The target is a DNA-binding MarR family transcriptional regulator from Sphingomonadaceae, and the binder is a nanobody numbered sequentially along its chain.

Target sequence: MDVQAYEAPLTKWKATVLDYVRSGVPDLTNRQMALLMLIHMDEGPHTIRGVAKLLKVTKPVITRALNRLTDLRLARRAPNPADKRDVFAVATPEGAEFLQKLQRLSLGHA

Starting binder sequence: EVQLVESGGGVVQPGGSLRLSCVASRIFSRNNVMAWYRQTPGNQRDWLATIFGRSSTSYADSVKGRFTVSRDNAKNTVYLQMNSLRPEDTALYYCRDEGSGYWGQGTLVTVSS

The predicted pose of the binder on its target:
């Protein structure tokens, strides 16, 4: 029986993942990558509460993901004056460069 | 690497208006977050307003309804329109690129009769 091979979108995704690993950039979890992309690609404001609701996870999950991203300088915290117990997660130049590299890896698999 | 230059400060009477400008050396992305702060002697810098990307904004209660933040990405410029100025608005006004943490040098606003 001819089992259909994986289709082009997944094949391109695999190639991108392999190139990501080869590139030596920091290895991010799916949650960390989702947070990074939301912060840099969607217009804010982005808060821990708002992202937790959007991704249907708890606030501590987003806090830990944001901690990792800030340690890597891929995101920053900014004050949230409407709710002092929450913070804005904001884009950084280093995070933008990381995503531009990822985009270049993806485009290399046309 | 980002340089920020504020301008437009000056002396104005109570009830007057000023428009501050902050010119950035470049804007890194459409989601670059810019903010305005002010500082009086002996105090920490107080947050006033933030613009997220093109149009989403947030304001401190002390300036809401009187101050408006906006941007012109073609000119790499963020503005603070200040209306109905009061003597307590006298301060050194700074812009900040929240993604990089860089500050401008500040521009002085004095509200005095």

Every structure and every verdict on binding below is computed from predicted interfaces; none has been measured.

### Step 1: valine 33 to tyrosine

Consequence of changing valine 33 to tyrosine: a predicted strengthening of binding, so Tyr33 enters the baseline. Residue 33 lies in CDR1, facing a strand of the target. Val33 touches only the target's Val90. Tyr33 keeps that contact, adds Gly44 and Phe88, and its side chain hydrogen-bonds to the backbone of His46. A likely reason is that tyrosine combines a broad aromatic surface with a polar hydroxyl, whereas valine is small and wholly nonpolar.

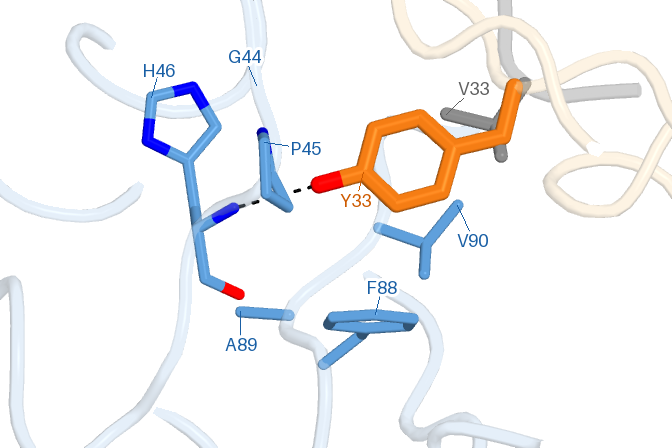
Valine 33 to tyrosine, with the old side chain in gray, the new one in orange and target residues, including Gly44, His46, Phe88 and Val90, in blue. Each close-up shows one of several predicted models, with close polar atoms joined by dashes; the discussion ignores those that don't recur across predictions.

### Step 2: phenylalanine 28 to asparagine, phenylalanine 52 to isoleucine, serine 55 to threonine

Introduced together into the baseline, phenylalanine 28 to asparagine, phenylalanine 52 to isoleucine and serine 55 to threonine produce a large predicted loss in binding, and the baseline stays as it was. In the baseline, Phe28 in CDR1 lies against the target's Ala91, Thr92 and Pro93. Phe52 in CDR2 covers Gly44, Pro45 and Phe88, while the backbone of Ser55 hydrogen-bonds to Glu43. The triple variant has no reliably predicted placement, so its new contacts cannot be read. Losing two aromatic rings from greasy patches probably hurts, but the shares of the three substitutions cannot be separated.

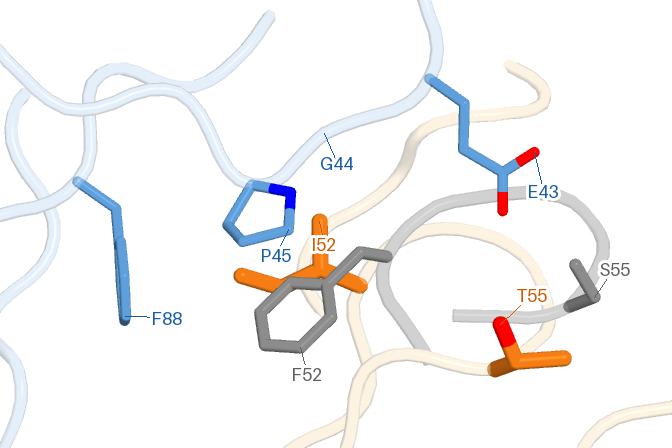
Phenylalanine 52 to isoleucine and serine 55 to threonine, near target residues Glu43, Gly44, Pro45 and Phe88.

### Step 3: glutamate 98 to isoleucine, glycine 99 to glutamine, glycine 101 to tyrosine

Under the combination of glutamate 98 to isoleucine, glycine 99 to glutamine and glycine 101 to tyrosine, predicted binding is far worse, and the baseline is kept. All three residues sit in CDR3. The backbone of Glu98 hydrogen-bonds to the target's Arg76. Gly99 passes close to Arg76, Val90, Ala91, Thr92 and Pro93, and Gly101 skims Arg76. With the larger side chains in place, the model no longer settles on a trustworthy pose. Added bulk in a closely approaching loop is a plausible cause, though this step cannot say which substitution matters most.

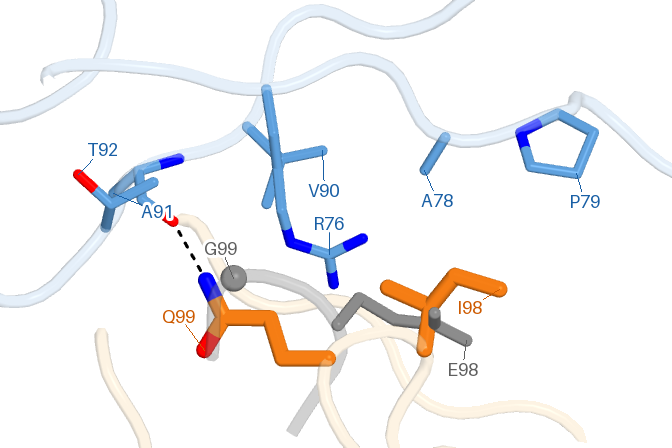
Glycine 99 to glutamine and glutamate 98 to isoleucine, near target residues Arg76, Ala78, Val90 and Ala91.

### Step 4: tyrosine 33 to phenylalanine, phenylalanine 52 to isoleucine, serine 56 to valine

If tyrosine 33 to phenylalanine, phenylalanine 52 to isoleucine and serine 56 to valine are engineered in together, the target is expected to find the binder a much looser partner. The baseline does not change. Phe33 still covers Phe88 and Val90 and reaches Ala78, but the hydrogen bond to His46 is gone. Ile52 keeps only Pro45 of the surface held by Phe52. Ser56, in CDR2, hydrogen-bonds to Glu43 through its backbone and to the backbone of Gly44 through its side chain; Val56 has neither bond and rests on Pro45. Lost polarity and lost aromatic surface may both contribute, in unknown proportion.

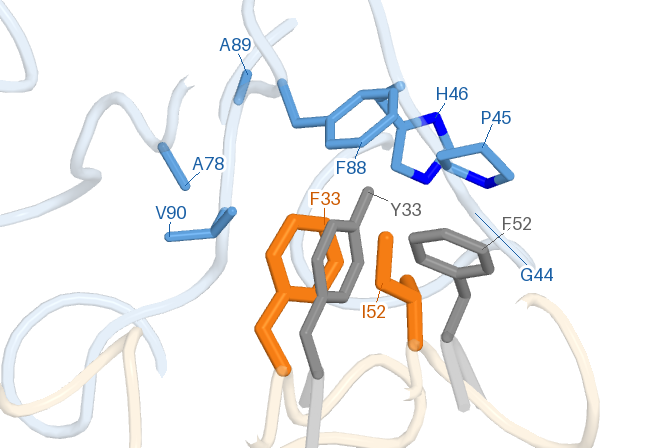
Tyrosine 33 to phenylalanine and phenylalanine 52 to isoleucine, near target residues Gly44, Pro45, His46, Phe88 and Val90.

### Step 5: glycine 101 to isoleucine

Here glycine 101 to isoleucine lowers predicted binding, and the baseline keeps its glycine. Gly101, in CDR3, only grazes the target's Arg76, and Ile101 finds no lasting contact at all. Elsewhere, Asp97 of the binder gains a salt bridge with Arg76, and Asn31 exchanges its hydrogen bond to the backbone of Met41 for one to the backbone of Asp42. These shifts do not clearly explain the loss.

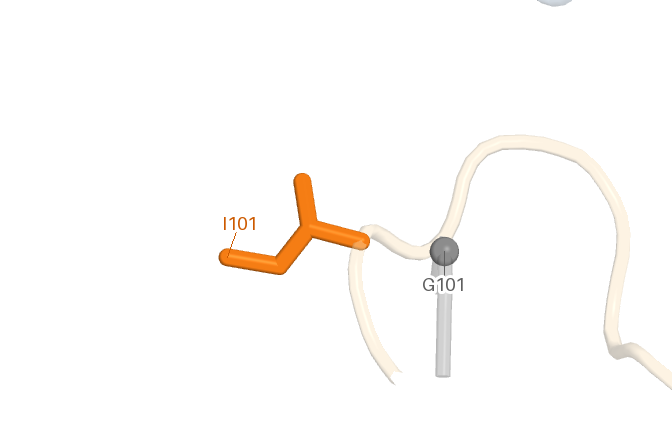
Glycine 101 to isoleucine, with the old binder laid onto the new pose and no target residue close enough to be drawn.

### Step 6: glycine 99 to glutamine

Consequence of glycine 99 to glutamine, now made alone: a large predicted weakening of binding. The baseline stands. Gly99 runs close to the target from Arg76 to Pro93 without a side chain to accommodate. Gln99 leaves the complex without a dependable predicted pose. The likeliest reading is size: little room seems to exist here for a longer side chain. This substitution is therefore enough by itself to cause a large loss, although the effects of its companions in step 3 remain unknown.

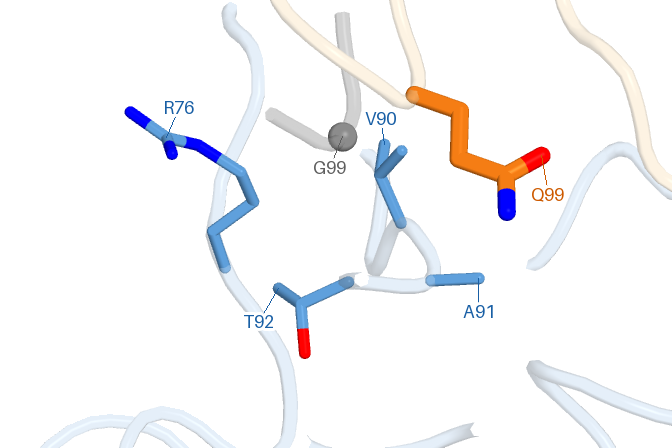
Glycine 99 to glutamine, near target residues Arg76, Val90, Ala91 and Thr92.

### Step 7: phenylalanine 28 to isoleucine, asparagine 32 to tyrosine, tyrosine 33 to valine

Introduced together into the baseline, phenylalanine 28 to isoleucine, asparagine 32 to tyrosine and tyrosine 33 to valine produce a large predicted loss in binding, and none is carried forward. All three are in CDR1. Ile28 touches Pro93 but gives up Ala91 and Thr92, while residue 32 has no lasting target contact before or after. Val33 returns to touching Val90 alone, without the bond to His46. Smaller nonpolar side chains at 28 and 33 cover less of the target, a probable part of the loss, but the three effects are not separated.

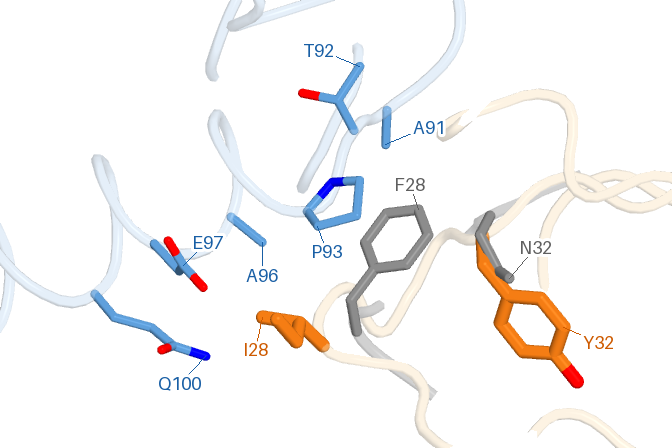
Phenylalanine 28 to isoleucine and asparagine 32 to tyrosine, near target residues Ala91, Thr92, Pro93 and Ala96.

### Step 8: serine 55 to methionine

Under serine 55 to methionine, predicted binding is about the same, and the baseline keeps serine. Residue 55, in CDR2, meets the target loop at Glu43 through a backbone hydrogen bond. Met55 makes the same bond. Because the contact belongs to the backbone, exchanging a small polar side chain for a larger nonpolar one probably matters little.

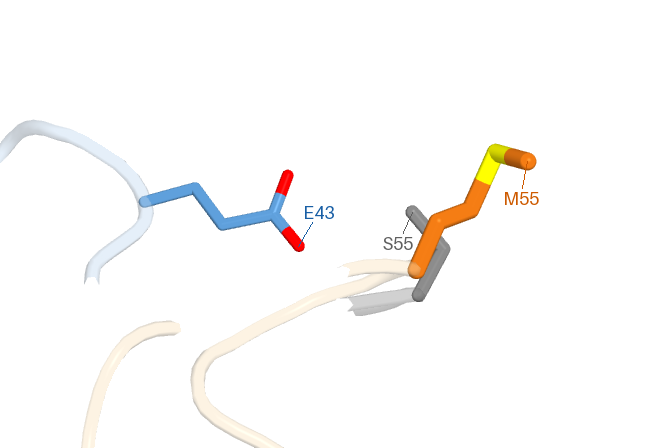
Serine 55 to methionine, near target residue Glu43.

### Step 9: asparagine 31 to threonine

If asparagine 31 to threonine is engineered into this binder, the target is expected to find it a much looser partner. Asn31 stays in the baseline. From CDR1, its side chain hydrogen-bonds to the backbone of His40 and Met41, and it also rests against Asp42. Thr31 keeps the bond to His40 but loses Met41 and Asp42. Nearby, Ser56 loses its side-chain bond to the backbone of Gly44. Threonine's shorter side chain lacks the amide of asparagine, which probably limits its hydrogen bonding here.

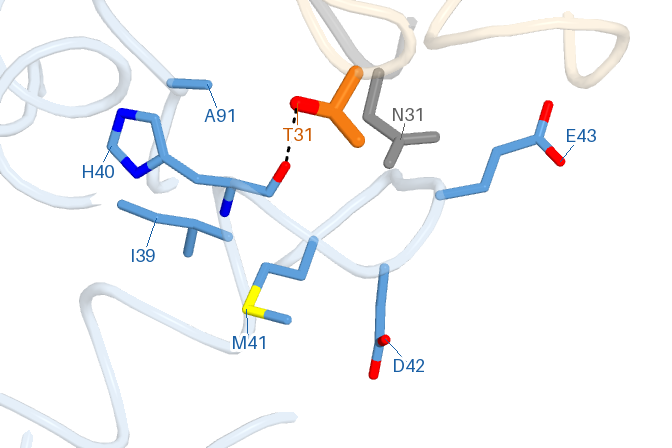
Asparagine 31 to threonine, near target residues His40, Met41, Asp42 and Glu43.

### Step 10: arginine 54 to lysine

Here arginine 54 to lysine keeps predicted binding about steady, and the baseline is unchanged. Residue 54, in CDR2, hydrogen-bonds to the target's Glu43 through its backbone, and Lys54 does the same. The substitution also preserves the positive charge beside an acidic residue, so little of consequence seems to change.

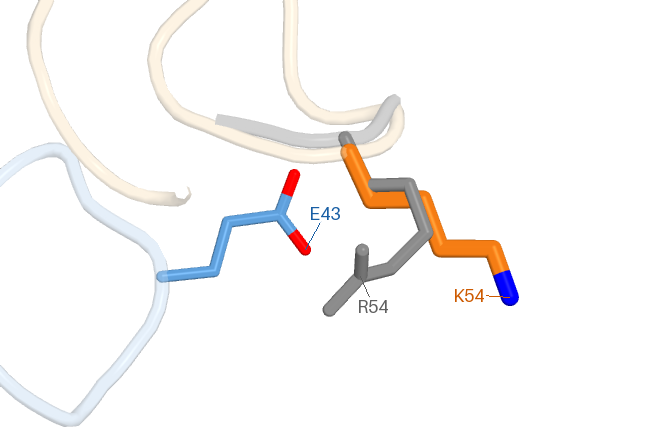
Arginine 54 to lysine, near target residue Glu43.

### Step 11: tyrosine 33 to phenylalanine

Consequence of tyrosine 33 to phenylalanine, here without companions: a large predicted weakening of binding. Tyr33 remains in the baseline. Phe33 still lies against Phe88 and Val90 and gains Pro45, but it loses Gly44 and the hydrogen bond to the backbone of His46. Asn31 shifts too, giving up its bonds to His40 and Met41 for one to Asp42. The two side chains at 33 differ only by a hydroxyl, so its polarity probably matters more than the ring alone.

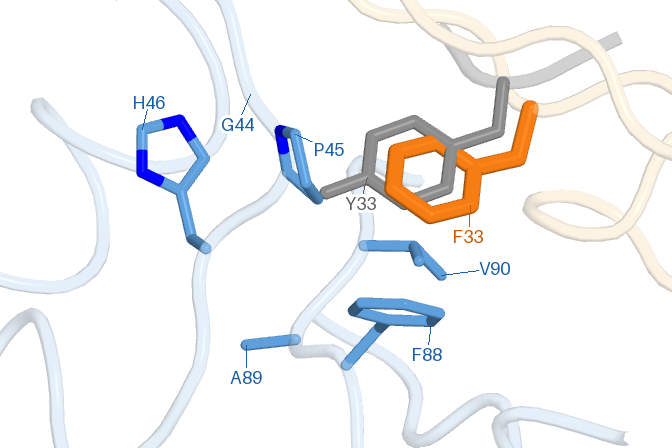
Tyrosine 33 to phenylalanine, near target residues Gly44, Pro45, His46, Phe88 and Val90.

### Step 12: serine 58 to glutamine

Introduced into the baseline, serine 58 to glutamine produces a predicted gain in binding, and Gln58 is carried forward. Residue 58 lies at the far end of CDR2, beside a target loop. Ser58 only brushes Ala82, whereas Gln58 rests firmly on Ala82 and hydrogen-bonds to Asn80. Tyr33 also picks up a hydrogen bond to the backbone of Ala89. Glutamine is longer than serine and still polar, which plausibly lets it reach a polar partner that serine misses.

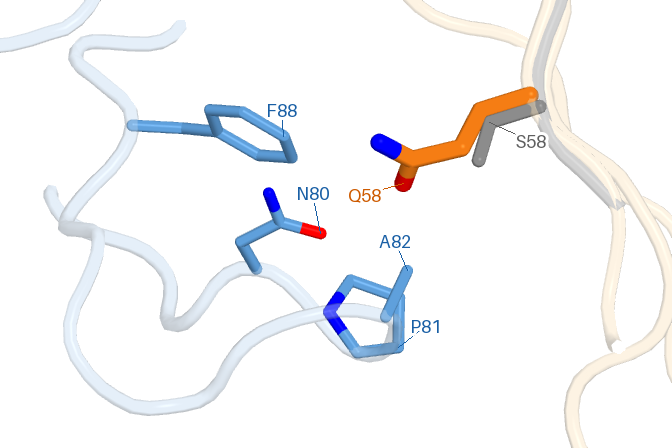
Serine 58 to glutamine, near target residues Asn80, Pro81 and Ala82.

### Step 13: tyrosine 33 to threonine, serine 56 to asparagine, serine 100 to leucine

Under the combination of tyrosine 33 to threonine, serine 56 to asparagine and serine 100 to leucine, predicted binding is better, and all three join the baseline. Thr33 touches only Val90, giving up tyrosine's other contacts. Asn56 retains serine's contacts with Glu43 and Gly44, and Leu100, in CDR3, rests on Pro93 as Ser100 does. Elsewhere, Glu98 gains contact with Ala78 and Val90, while Gln58 lets go of Ala82 but keeps Asn80. Leucine's larger nonpolar surface may suit Pro93, but the gain belongs to the set and cannot be assigned to one member.

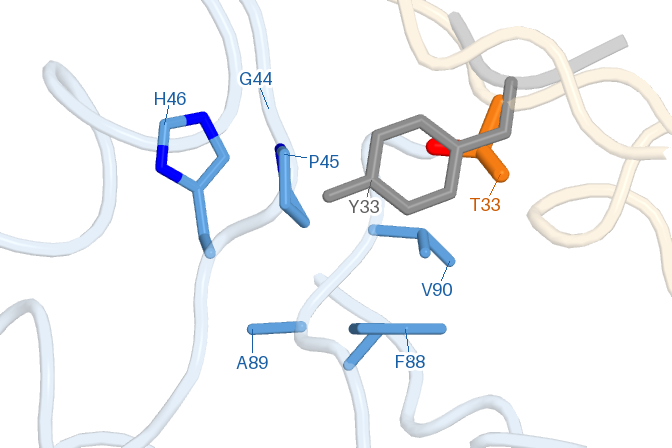
Tyrosine 33 to threonine, near target residues Gly44, His46, Phe88, Ala89 and Val90.

### Step 14: glycine 99 to phenylalanine

If glycine 99 to phenylalanine is engineered into this binder, the target is expected to find it a much looser partner. Gly99 therefore stays. Phe99 does make contact, lying on Ala91, Thr92 and Pro93, but Phe28 loses those same residues. The bulky newcomer appears to displace an aromatic ring already in place, so its contacts replace others rather than adding to them.

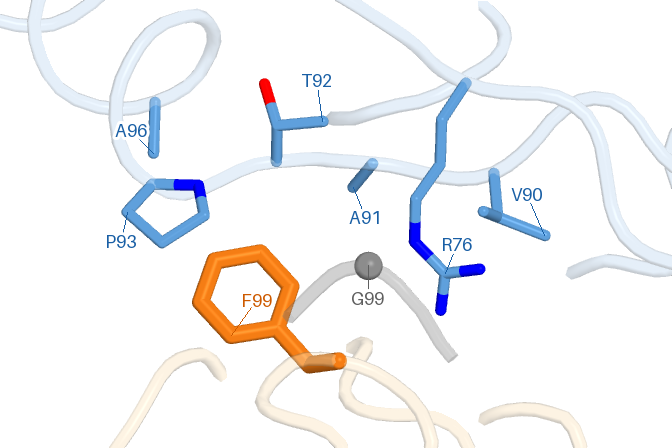
Glycine 99 to phenylalanine, near target residues Val90, Ala91, Thr92 and Pro93.

### Step 15: glycine 101 to isoleucine

Here glycine 101 to isoleucine, retried on the newer baseline, keeps predicted binding about steady. Glycine is retained. This time Ile101 rests on Arg76 instead of missing the target. A nonpolar side chain offers nothing to match arginine's charge, which may be why the extra contact brings no visible benefit.

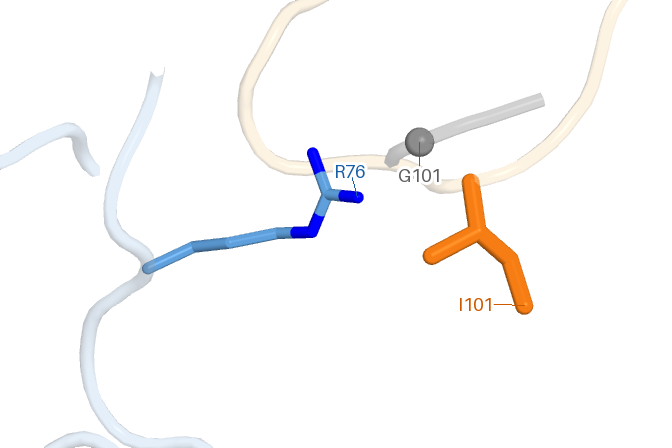
Glycine 101 to isoleucine, near target residue Arg76.

### Step 16: phenylalanine 52 to serine

Consequence of phenylalanine 52 to serine: a large predicted weakening of binding, with Phe52 kept in the baseline. Phe52 covers Gly44, Pro45 and Phe88, and its backbone hydrogen-bonds to the backbone of Gly44. With Ser52, no trustworthy placement emerges. A small polar side chain cannot replace the nonpolar aromatic surface that Phe52 offers to Pro45 and Phe88, which probably accounts for much of the loss.

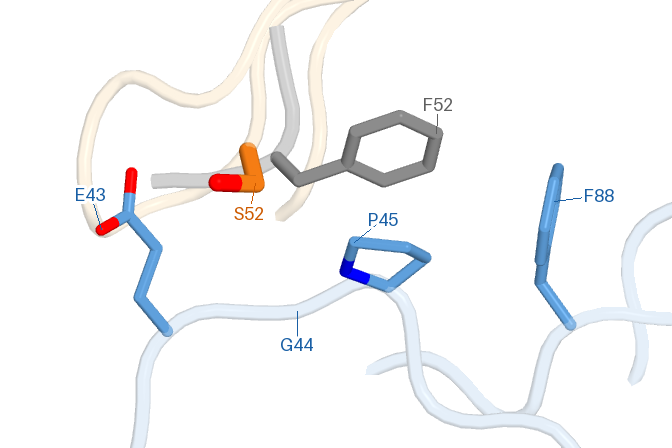
Phenylalanine 52 to serine, with the variant laid onto the earlier pose near target residues Gly44, Pro45 and Phe88.

### Step 17: asparagine 31 to threonine, arginine 54 to threonine, glutamate 98 to aspartate

Introduced together into the baseline, asparagine 31 to threonine, arginine 54 to threonine and glutamate 98 to aspartate produce a large predicted loss in binding, and the baseline holds. Asn31 now hydrogen-bonds to the backbone of His40, Met41 and Glu43; Thr31 keeps only His40. Thr54 adds a side-chain bond to Glu43, and Asp98 preserves all of glutamate's contacts. The visible damage is thus at residue 31, in line with step 9, though the other substitutions are not cleared.

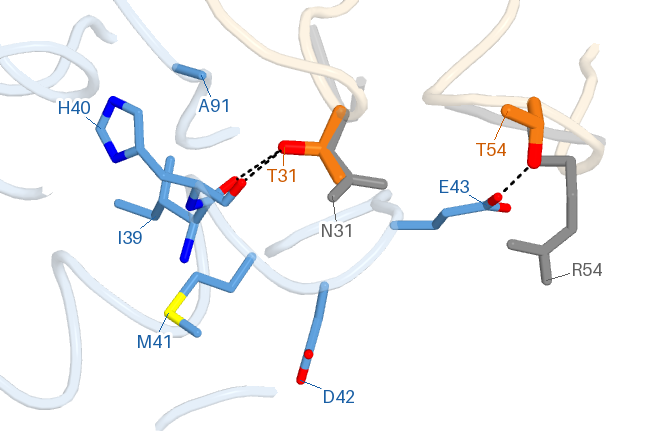
Asparagine 31 to threonine and arginine 54 to threonine, near target residues His40, Met41, Asp42 and Glu43.

### Step 18: serine 55 to methionine

Under serine 55 to methionine, tested again on the newer baseline, predicted binding is about the same, and serine stays. Ser55 now hydrogen-bonds to Glu43 through both backbone and side chain. Met55 keeps only the backbone bond, which again appears to be the part that matters.

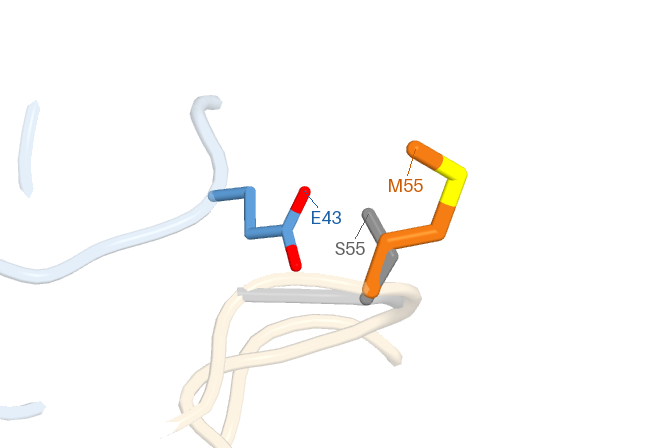
Serine 55 to methionine, near target residue Glu43.

### Final design

The best design is the baseline from step 13, carrying Thr33, Asn56, Gln58 and Leu100. It is predicted to bind far better than the starting binder.

Final binder sequence: EVQLVESGGGVVQPGGSLRLSCVASRIFSRNNTMAWYRQTPGNQRDWLATIFGRSNTQYADSVKGRFTVSRDNAKNTVYLQMNSLRPEDTALYYCRDEGLGYWGQGTLVTVSS

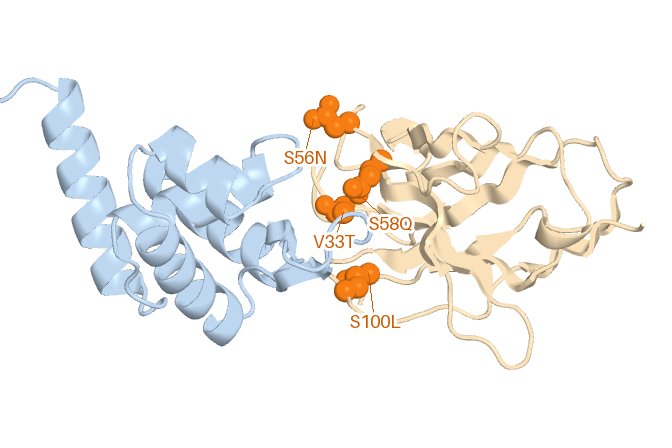
The whole final complex, with the target in pale blue, the binder in pale orange and the side chains that differ from the start as orange spheres.

### What this target wants from a binder

The predictions favor an aromatic side chain at 52, set against Pro45 and Phe88: serine alone is far worse, and isoleucine fails in both of its combinations. Phenylalanine at 28 also looks valuable beside Ala91, Thr92 and Pro93, but its replacements were tried only in company.

Position 31 calls for asparagine, whose side chain bonds to the target's backbone around His40 and Met41; threonine is no substitute. At 33, a hydroxyl-bearing side chain seems to suit the site. Tyrosine improves on valine and phenylalanine is far worse than tyrosine, while threonine succeeds only as part of a set.

Around Glu43, the backbone of CDR2 does much of the work, so 54 tolerates lysine and 55 tolerates methionine. Asparagine at 56 and leucine at 100 are compatible with the best design, but their separate value is unknown. At 58, a long polar side chain such as glutamine is favored for reaching Asn80.

Above all, the predictions advise against adding bulk at glycine 99, where glutamine and phenylalanine are each far worse. Isoleucine at 101 never helps. Glutamate 98 was changed only in combinations, so its own importance remains open.